# Replacing side chains in a minibinder for SixA

Our target is the phosphohistidine phosphatase SixA from Legionella.

Target sequence: MKIYLVQHGACLEKTINPEQALSAEGKQAVDNLCQFLSFLKLEVHSLWHSEKLRAKQTAEALVAGLIFKGKIESRKGLAPMDAVEPIEKILKQLNQDIVLVGHMPFMGKLVAKLVVNDENQNLVSFVPGTMVCLEQDEDHAWHIQWMINPNVVNKTMLRCS

Starting binder: SEEAREALARVLSALRAIRKYAPDRKEEVREAESLARQARRSGSLAEVQRLRREIEELGDELF

Structure prediction before any mutation:
């Protein structure tokens, strides 16, 4: 079982846009990520996002980089300051590959809770547009398989084809 | 009051995240930390829950 944890793309300040939609830069970073992901041919069964507009817009843009036939779902419990345990419990019962789109600090805490059973450990440096792949082994232990962020996704790859 | 201690732990966890990832809001963090210490000393569940909601709203804006 693999899960993909995504921090939404960069968004507008609340003073500029009260709903904090993705910025042009944030949307472009997610589109660039999608071009890279299309080479990986990631098949996922579910795509969930937090109720925040920036997470929804990120999830909608991500579809172009995935092999996904389901419906994008808005879910409670993925907000920045939400406790991770409810989502952890759901993931333990889920037997399918899933993308979750949300926020720091939640995503960092969820990674740490799954991998080392201590949400206070700092295992991954998330920035807007980061995607982390976790894989569960036969003993139900979680491992960080890879991570990609805008600094890793090079515009040179996007120009090469 | 276990509920008050749990709520305070969430406030302090959220404040650590804001301090780390939004350092330009350090004065708001300092004020909230002071209010959290005051609420801890008083044992007021109502004050802790009010502070928790304010910090969650700030987190929703920042992240």
């Amino acid at each position: 079982m693999k899960i993909y944890l995504v921090q939404h793309g960069a968004c507008l300040e609340k003073t500029i846009n009260p709903e904090q939609a993705l910025s042009a830069e944030g949307k472009q970073a997610v589109d660039n990520l999608c071009q890279f992901l299309s080479f990986l041919k990631l098949e996922v069964h579910s795509l969930w996002h937090s109720e925040k507009l920036r997470a929804k817009q990120t999830a909608e843009a991500l579809v172009a980089g995935l092999i996904f036939k389901g419906k994008i779902e808005s879910r409670k419990g993925l907000a920045p300051m939400d406790a991770v345990e409810p989502i952890e419990k759901i993931l333990k019962q889920l037997n399918q590959d899933i993308v979750l789109v949300g926020h720091m600090p939640f995503m960092g805490k969820l990674v740490a809770k799954l991998v080392v059973n201590d949400e206070n450990q700092n295992l991954v440096s998330f920035v807007p547009g980061t995607m982390v792949c976790l894989e569960q082994d036969e003993d139900h232990a979680w491992h960080i398989q890879w991570m990609i962020n805008p600094n890793v996704v090079n515009k040179t790859m996007l120009r090469c084809s | 009051s276990e509920e008050a201690r749990e709520a305070l732990a969430r406030v302090l966890s959220a404040l650590r995240a804001i301090r780390k990832y939004a350092p330009d809001r350090k004065e708001e963090v300092r004020e909230a930390e002071s209010l959290a210490r005051q609420a801890r000393r008083s044992g007021s569940l109502a004050e802790v829950q009010r502070l928790r909601r304010e910090i969650e709203e700030l987190g929703d804006e920042l992240f």

Every structure and outcome we discuss is a computed prediction, and none comes from an assay.

## 1. R10V, A17Q and F63V

We begin with three replacements. In the binder's first helix, R10 grazes target A83 and A17 rests on target P105. F63, the binder's last residue, lies against target P80, M81, M104 and P105, while its backbone hydrogen-bonds to H8 and H103.

With this variant, predicted affinity falls far below that of the parent sequence, our best design so far. No reliable binding arrangement emerges, and we cannot tell which replacement is responsible.

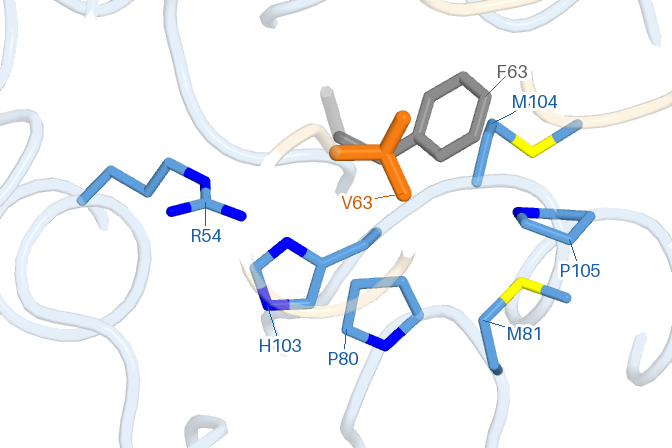
F63V near target R54, P80, M81, H103, M104 and P105, with the old side chain gray, the new one orange and target residues blue, as in all close-ups. Each close-up shows one of several predicted models, with close polar atoms joined by dashes; the description keeps to bonds found in a majority of the models.

## 2. F63R

Now we change F63 alone, exchanging the ring that touches the target's two prolines and two methionines for arginine.

Predicted affinity after F63R is greatly reduced, and the binder has no dependable placement. A positive charge probably sits poorly in this largely nonpolar patch, with target R54 close by.

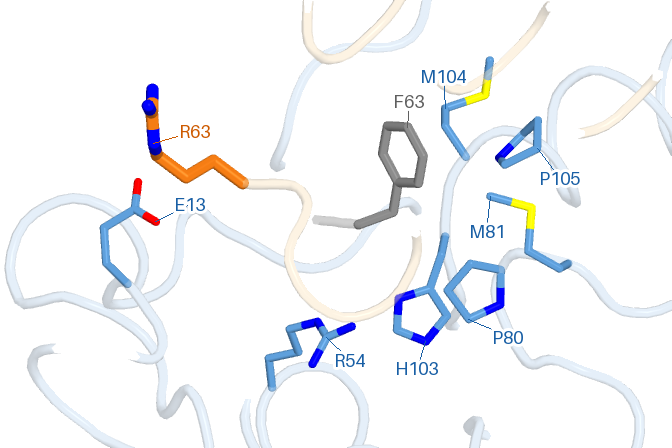
F63R laid onto the parent's pose, near target R54, P80, M81, M104 and P105.

## 3. F63D

What about the opposite charge? Aspartate takes the place of the same ring, beside target P80 and M104.

Compared with the parent sequence, this binder shows a plain loss of predicted affinity. Again its position is uncertain. With both charges faring poorly, we can infer that the patch prefers a nonpolar side chain.

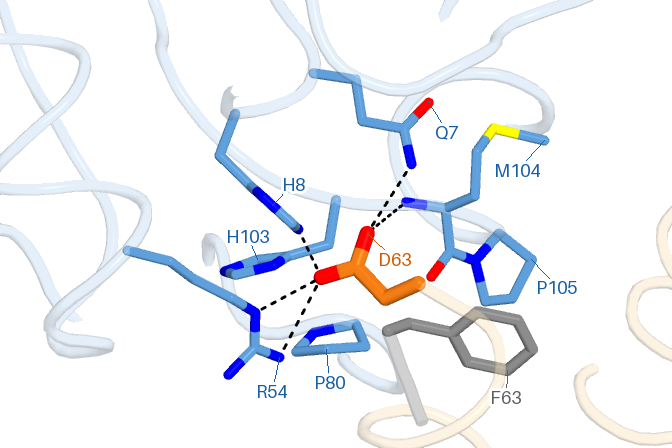
F63D near target H8, R54, P80, H103, M104 and P105.

## 4. F63I

Next, isoleucine offers those prolines and methionines a smaller, branched hydrocarbon in place of the ring.

The modelled interaction keeps about the strength of the parent's, and we retain F63. Of the ring's contacts, I63 preserves only target P80. Binder D60 gives up target K52, including a salt bridge, but gains P80 and a hydrogen bond to the M81 backbone. Binder A17 also takes over from I18 against M81. Nonpolar character and this rearrangement may together compensate.

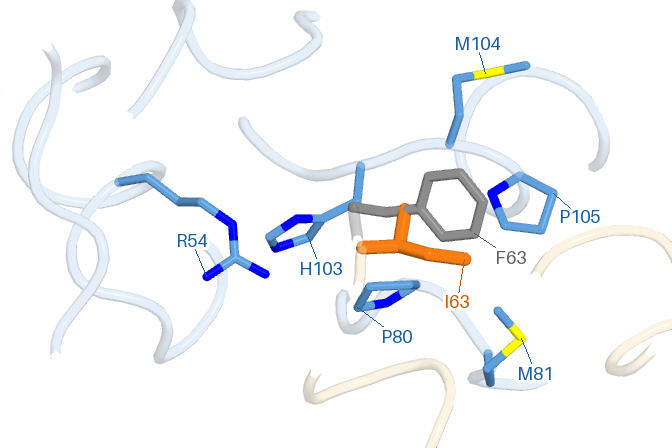
F63I near target R54, P80, M81, H103, M104 and P105.

## 5. L12E and R25K

We move to binder L12, in the first helix, and R25, in the loop after it. Neither has a lasting contact with the target.

Here predicted affinity improves, and this variant becomes the parent sequence. E12 remains out of contact, but K25 forms a salt bridge with target E13. Elsewhere, binder E61 gains a salt bridge with target K14, and I18 slips off M81. The new charge pairs plausibly help, although we cannot separate the two replacements.

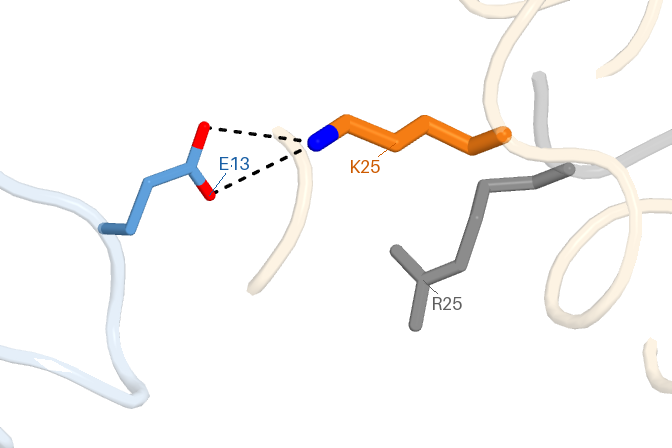
R25K beside target E13.

## 6. V11I, K20R and K25R

In the first helix, binder V11 makes no regular target contact and K20 only brushes target N122. The third replacement restores arginine at 25, where lysine pairs with target E13.

Predicted affinity rises above the parent's, so we carry all three forward, along with E12. I11 stays off the interface, R20 settles against N122, and R25 keeps the salt bridge, while a backbone hydrogen bond from binder F63 to target R54 disappears. Arginine's broad tip may cover N122 better, but the credit belongs to the set.

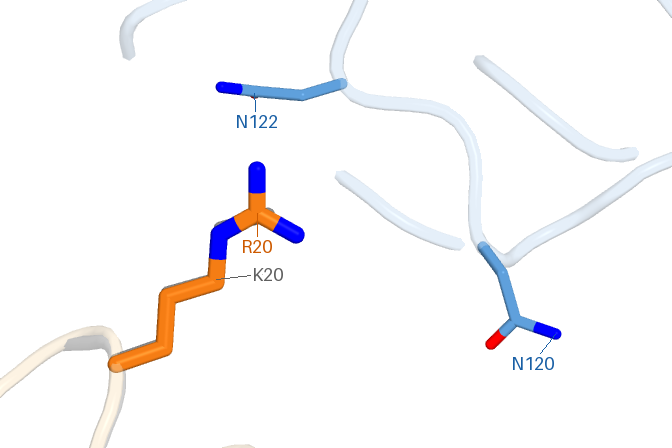
K20R beside target N120 and N122.

## 7. Y21L, D60L and E61F

Binder Y21, in the first helix, touches target M104 and P105. In the third helix, D60 and E61 form salt bridges with target K52 and K14, and their backbones hydrogen-bond to R54 and Q20, respectively.

This variant's computed affinity drops far below the parent's, with no trustworthy pose. Putting nonpolar groups opposite two lysines is a likely cost, and losing the tyrosine ring may add to it.

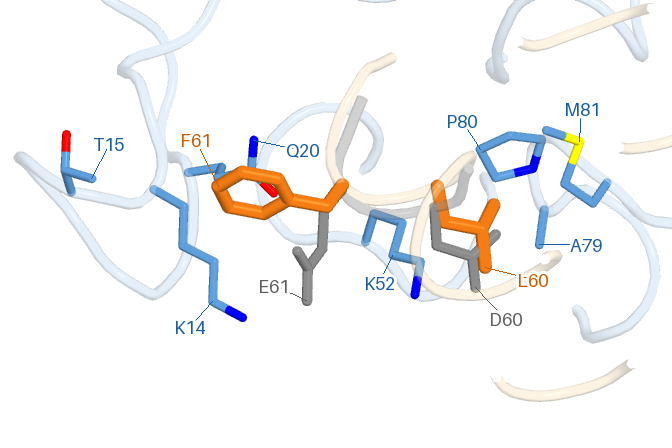
D60L and E61F laid onto the parent's pose, near target K14, Q20, K52, P80 and M81.

## 8. E61Q

Let us take one acid by itself. Glutamine keeps the shape of binder E61 but lacks the charge that pairs with target K14.

Predicted affinity after E61Q is essentially unchanged, and we keep E61. Q61 still lies against K14 and retains the backbone hydrogen bond to target Q20. Only the salt bridge goes, which suggests that it contributes little.

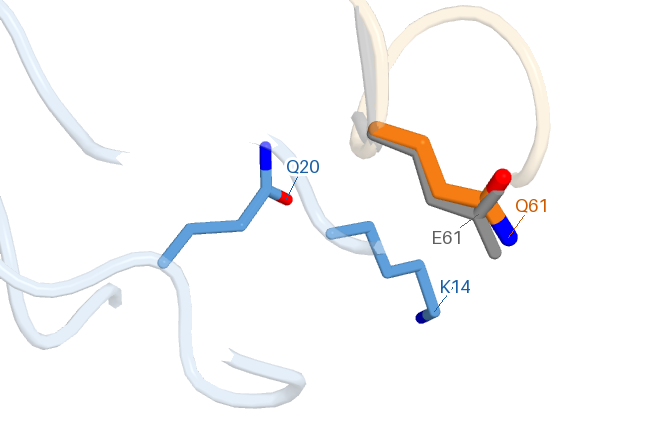
E61Q beside target K14 and Q20.

## 9. I18R, D60F and F63V

Binder I18, in the first helix, has an on-and-off contact with target M81. D60 pairs with target K52, and F63 occupies the proline and methionine patch.

Against the parent sequence, this binder shows a large loss of predicted affinity and cannot be placed with confidence. A charge beside methionine, a ring beside lysine and a smaller terminal side chain could each contribute.

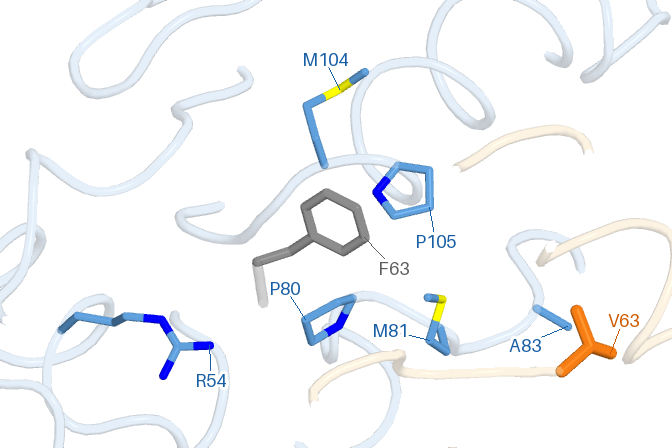
F63V laid onto the parent's pose, near target R54, P80, M81, M104 and P105.

## 10. Y21R and F63Y

Binder Y21 and F63 both touch target M104 and P105. One ring now gives way to arginine, and the other acquires a hydroxyl.

The predicted interaction loses strength against the parent's. R21 finds no stable partner. Y63 keeps all four nonpolar contacts, though its backbone bonds to target R54 and H103 instead of H8 and H103, and binder D60 adds a hydrogen bond to the M81 backbone. Either the lost packing at 21 or the added hydroxyl could explain the decline.

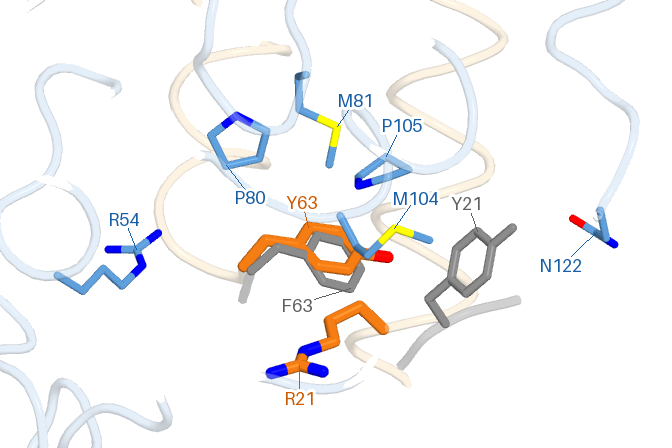
Y21R and F63Y near target R54, P80, M81, M104, P105 and N122.

## 11. S13Q, R25P and F63Y

Binder S13, in the first helix, hydrogen-bonds to target K109, and binder R25 pairs with target E13. Both change alongside F63 in its nonpolar patch.

Predicted affinity is sharply diminished, and no convincing complex forms. Proline removes the charge and restricts the loop, while glutamine may be too long for serine's hydrogen bond, but neither effect is isolated.

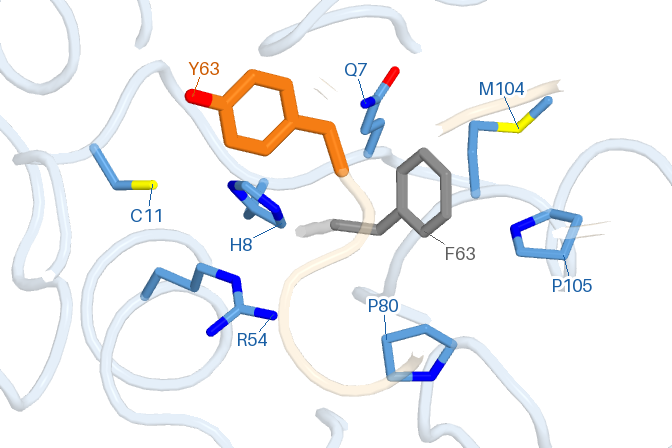
F63Y near target H8, R54, P80, M104 and P105.

## 12. A22K

Binder A22 sits in the loop just past the first helix, without a persistent target contact.

With A22K, predicted affinity increases, giving us a new parent sequence. K22 has no persistent contact either, so the contacts do not explain this gain. An effect on loop shape or overall charge is conceivable.

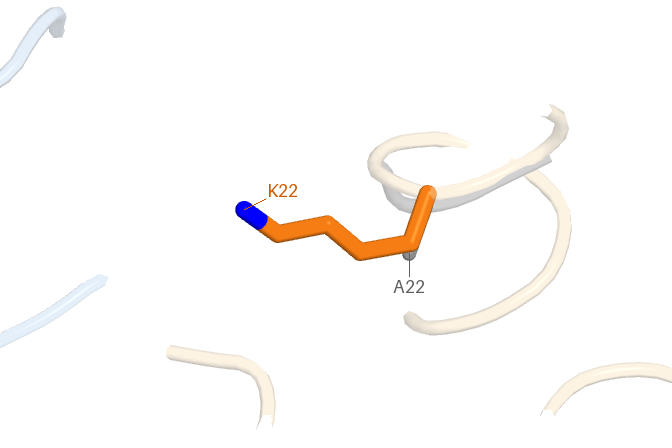
A22K, with no target residue close enough to be drawn.

## 13. R25Y and F63Y

Two tyrosines come next, replacing binder R25, the partner of target E13, and F63, which spans target P80, M81, M104 and P105.

Predicted affinity after this pair is much reduced. Y25 reaches E13 with a hydrogen bond in place of the salt bridge. Y63 preserves the ring's contacts and adds a backbone bond to target R54, and binder D60 bonds to the M81 backbone. So extra hydrogen bonds guarantee nothing, and the missing charge or the hydroxyl at 63 may outweigh them.

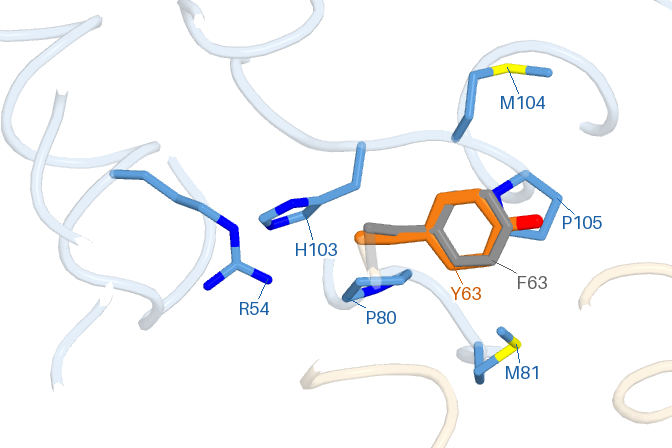
F63Y near target R54, P80, M81, H103, M104 and P105.

## 14. R25G

Here glycine alone replaces binder R25, removing the side chain that reaches target E13.

Relative to the parent sequence, this binder suffers a large loss of predicted affinity. G25 holds no contact, and binder R20 also lets go of target N122. The salt bridge probably matters, although glycine may also loosen the loop and disturb its neighbors.

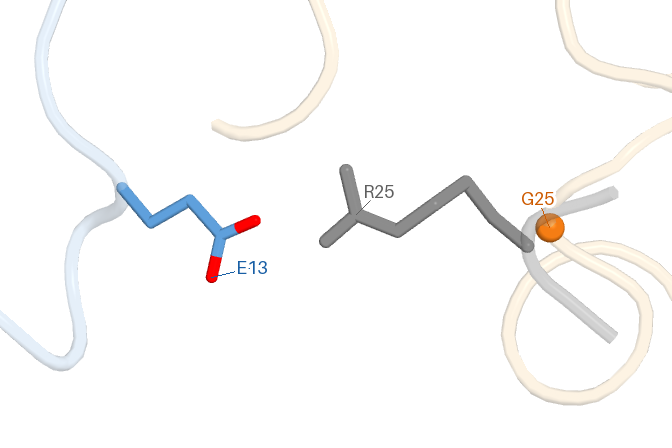
R25G beside target E13.

## 15. R20K, E56Y and F63Q

Binder R20 lies against target N122, E56 in the third helix against M81, and F63 across the nonpolar patch.

The interaction is predicted to be far weaker than the parent's, and the pose is unresolved. A polar glutamine at 63 is a reasonable suspect, given the charged replacements there, but the other two changes may share the blame.

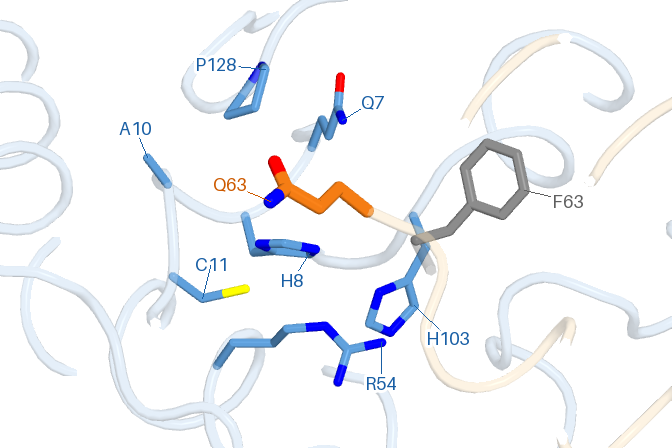
F63Q near target Q7, H8, C11, R54 and H103.

## 16. G59W and F63N

Binder G59, in the third helix, only skims target P80 and M81, which F63 also touches.

Computed affinity is far lower for this variant, which finds no reliable position. Tryptophan may crowd a spot where glycine fits, and asparagine offers little nonpolar surface to stand in for the ring.

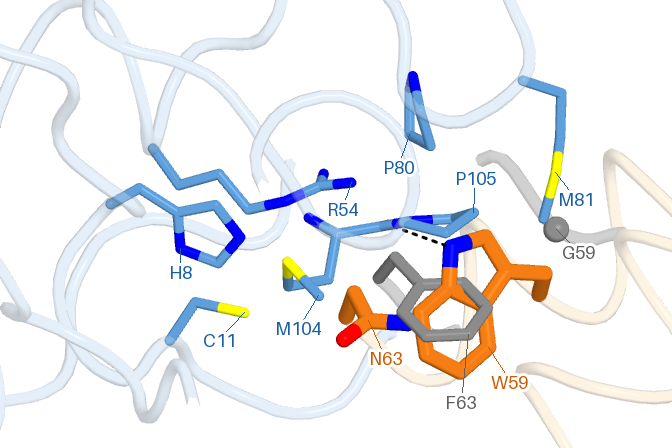
G59W and F63N near target R54, P80, M81, M104 and P105.

## 17. A17V, D60H and F63E

Binder A17 and F63 share target P105. D60 touches target P80 and K52, forming a salt bridge with the lysine.

With these replacements, predicted affinity decreases steeply, and we have no credible pose to inspect. Glutamate plausibly meets the same difficulty as aspartate at 63, while the bulkier valine and the lost acid at 60 remain possible contributors.

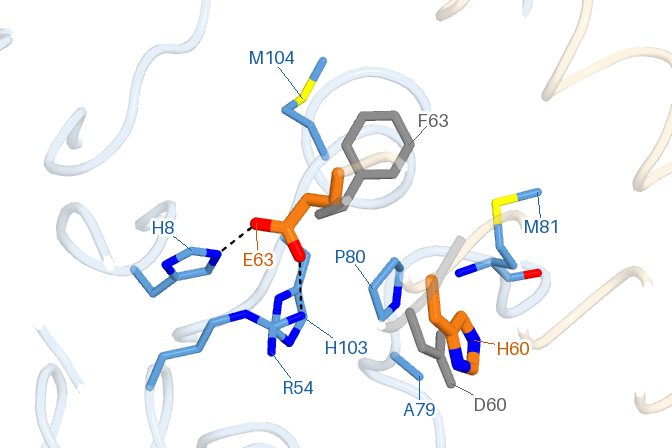
D60H and F63E near target H8, R54, P80, M81, H103 and M104.

## 18. R20P and D60N

Proline replaces binder R20, which rests on target N122, and asparagine replaces D60, the partner of target K52.

Predicted affinity after this pair is greatly reduced. P20 loses N122. N60 leaves K52 and R54, touching P80 and M81 and hydrogen-bonding to the M81 backbone. Binder I18 now touches M81 and F63 bonds to R54, but R25 loses its salt bridge and E61 its packing on K14 and bond to Q20. Such widespread change could reflect proline distorting the first helix, the missing charge at 60, or both.

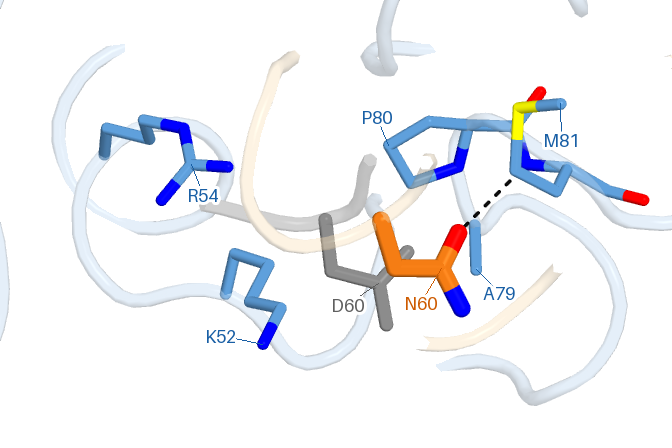
D60N near target K52, R54, A79, P80 and M81.

## What SixA asks of a binder

Our best design is variant 12, carrying V11I, L12E, K20R and A22K. It has a confidently modelled interface and is predicted to bind far better than the starting binder.

Final sequence: SEEAREALARIESALRAIRRYKPDRKEEVREAESLARQARRSGSLAEVQRLRREIEELGDELF

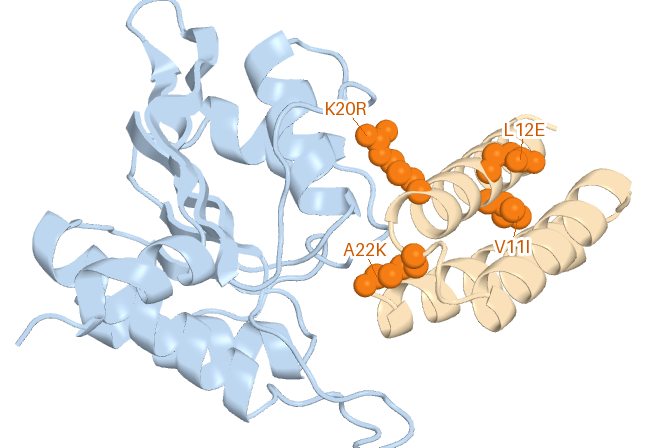
The final complex, with the target pale blue, the binder pale orange and side chains that differ from the start as orange spheres.

The predictions favor a nonpolar residue at binder position 63. Phenylalanine covers target P80, M81, M104 and P105, and isoleucine does about as well. Binder A17, Y21 and E56 also lie against this patch, and S13 hydrogen-bonds to target K109, though none of these is tested alone.

Around that center, the predictions favor arginine or lysine at binder 25 opposite target E13, and arginine at 20 against N122. Aspartate at 60 appears suited to K52, although variant 4 loses that salt bridge without a clear penalty. Position 61 accepts glutamate or glutamine beside K14. I11, E12 and K22 belong to the favored design without any steady target contact.

The clearest things to avoid are a charge at 63 and glycine at 25. Polar groups at 63, proline at 20 or 25, bulk at 59 and nonpolar residues at 60 also call for caution, though we see them only in combinations predicted to weaken binding.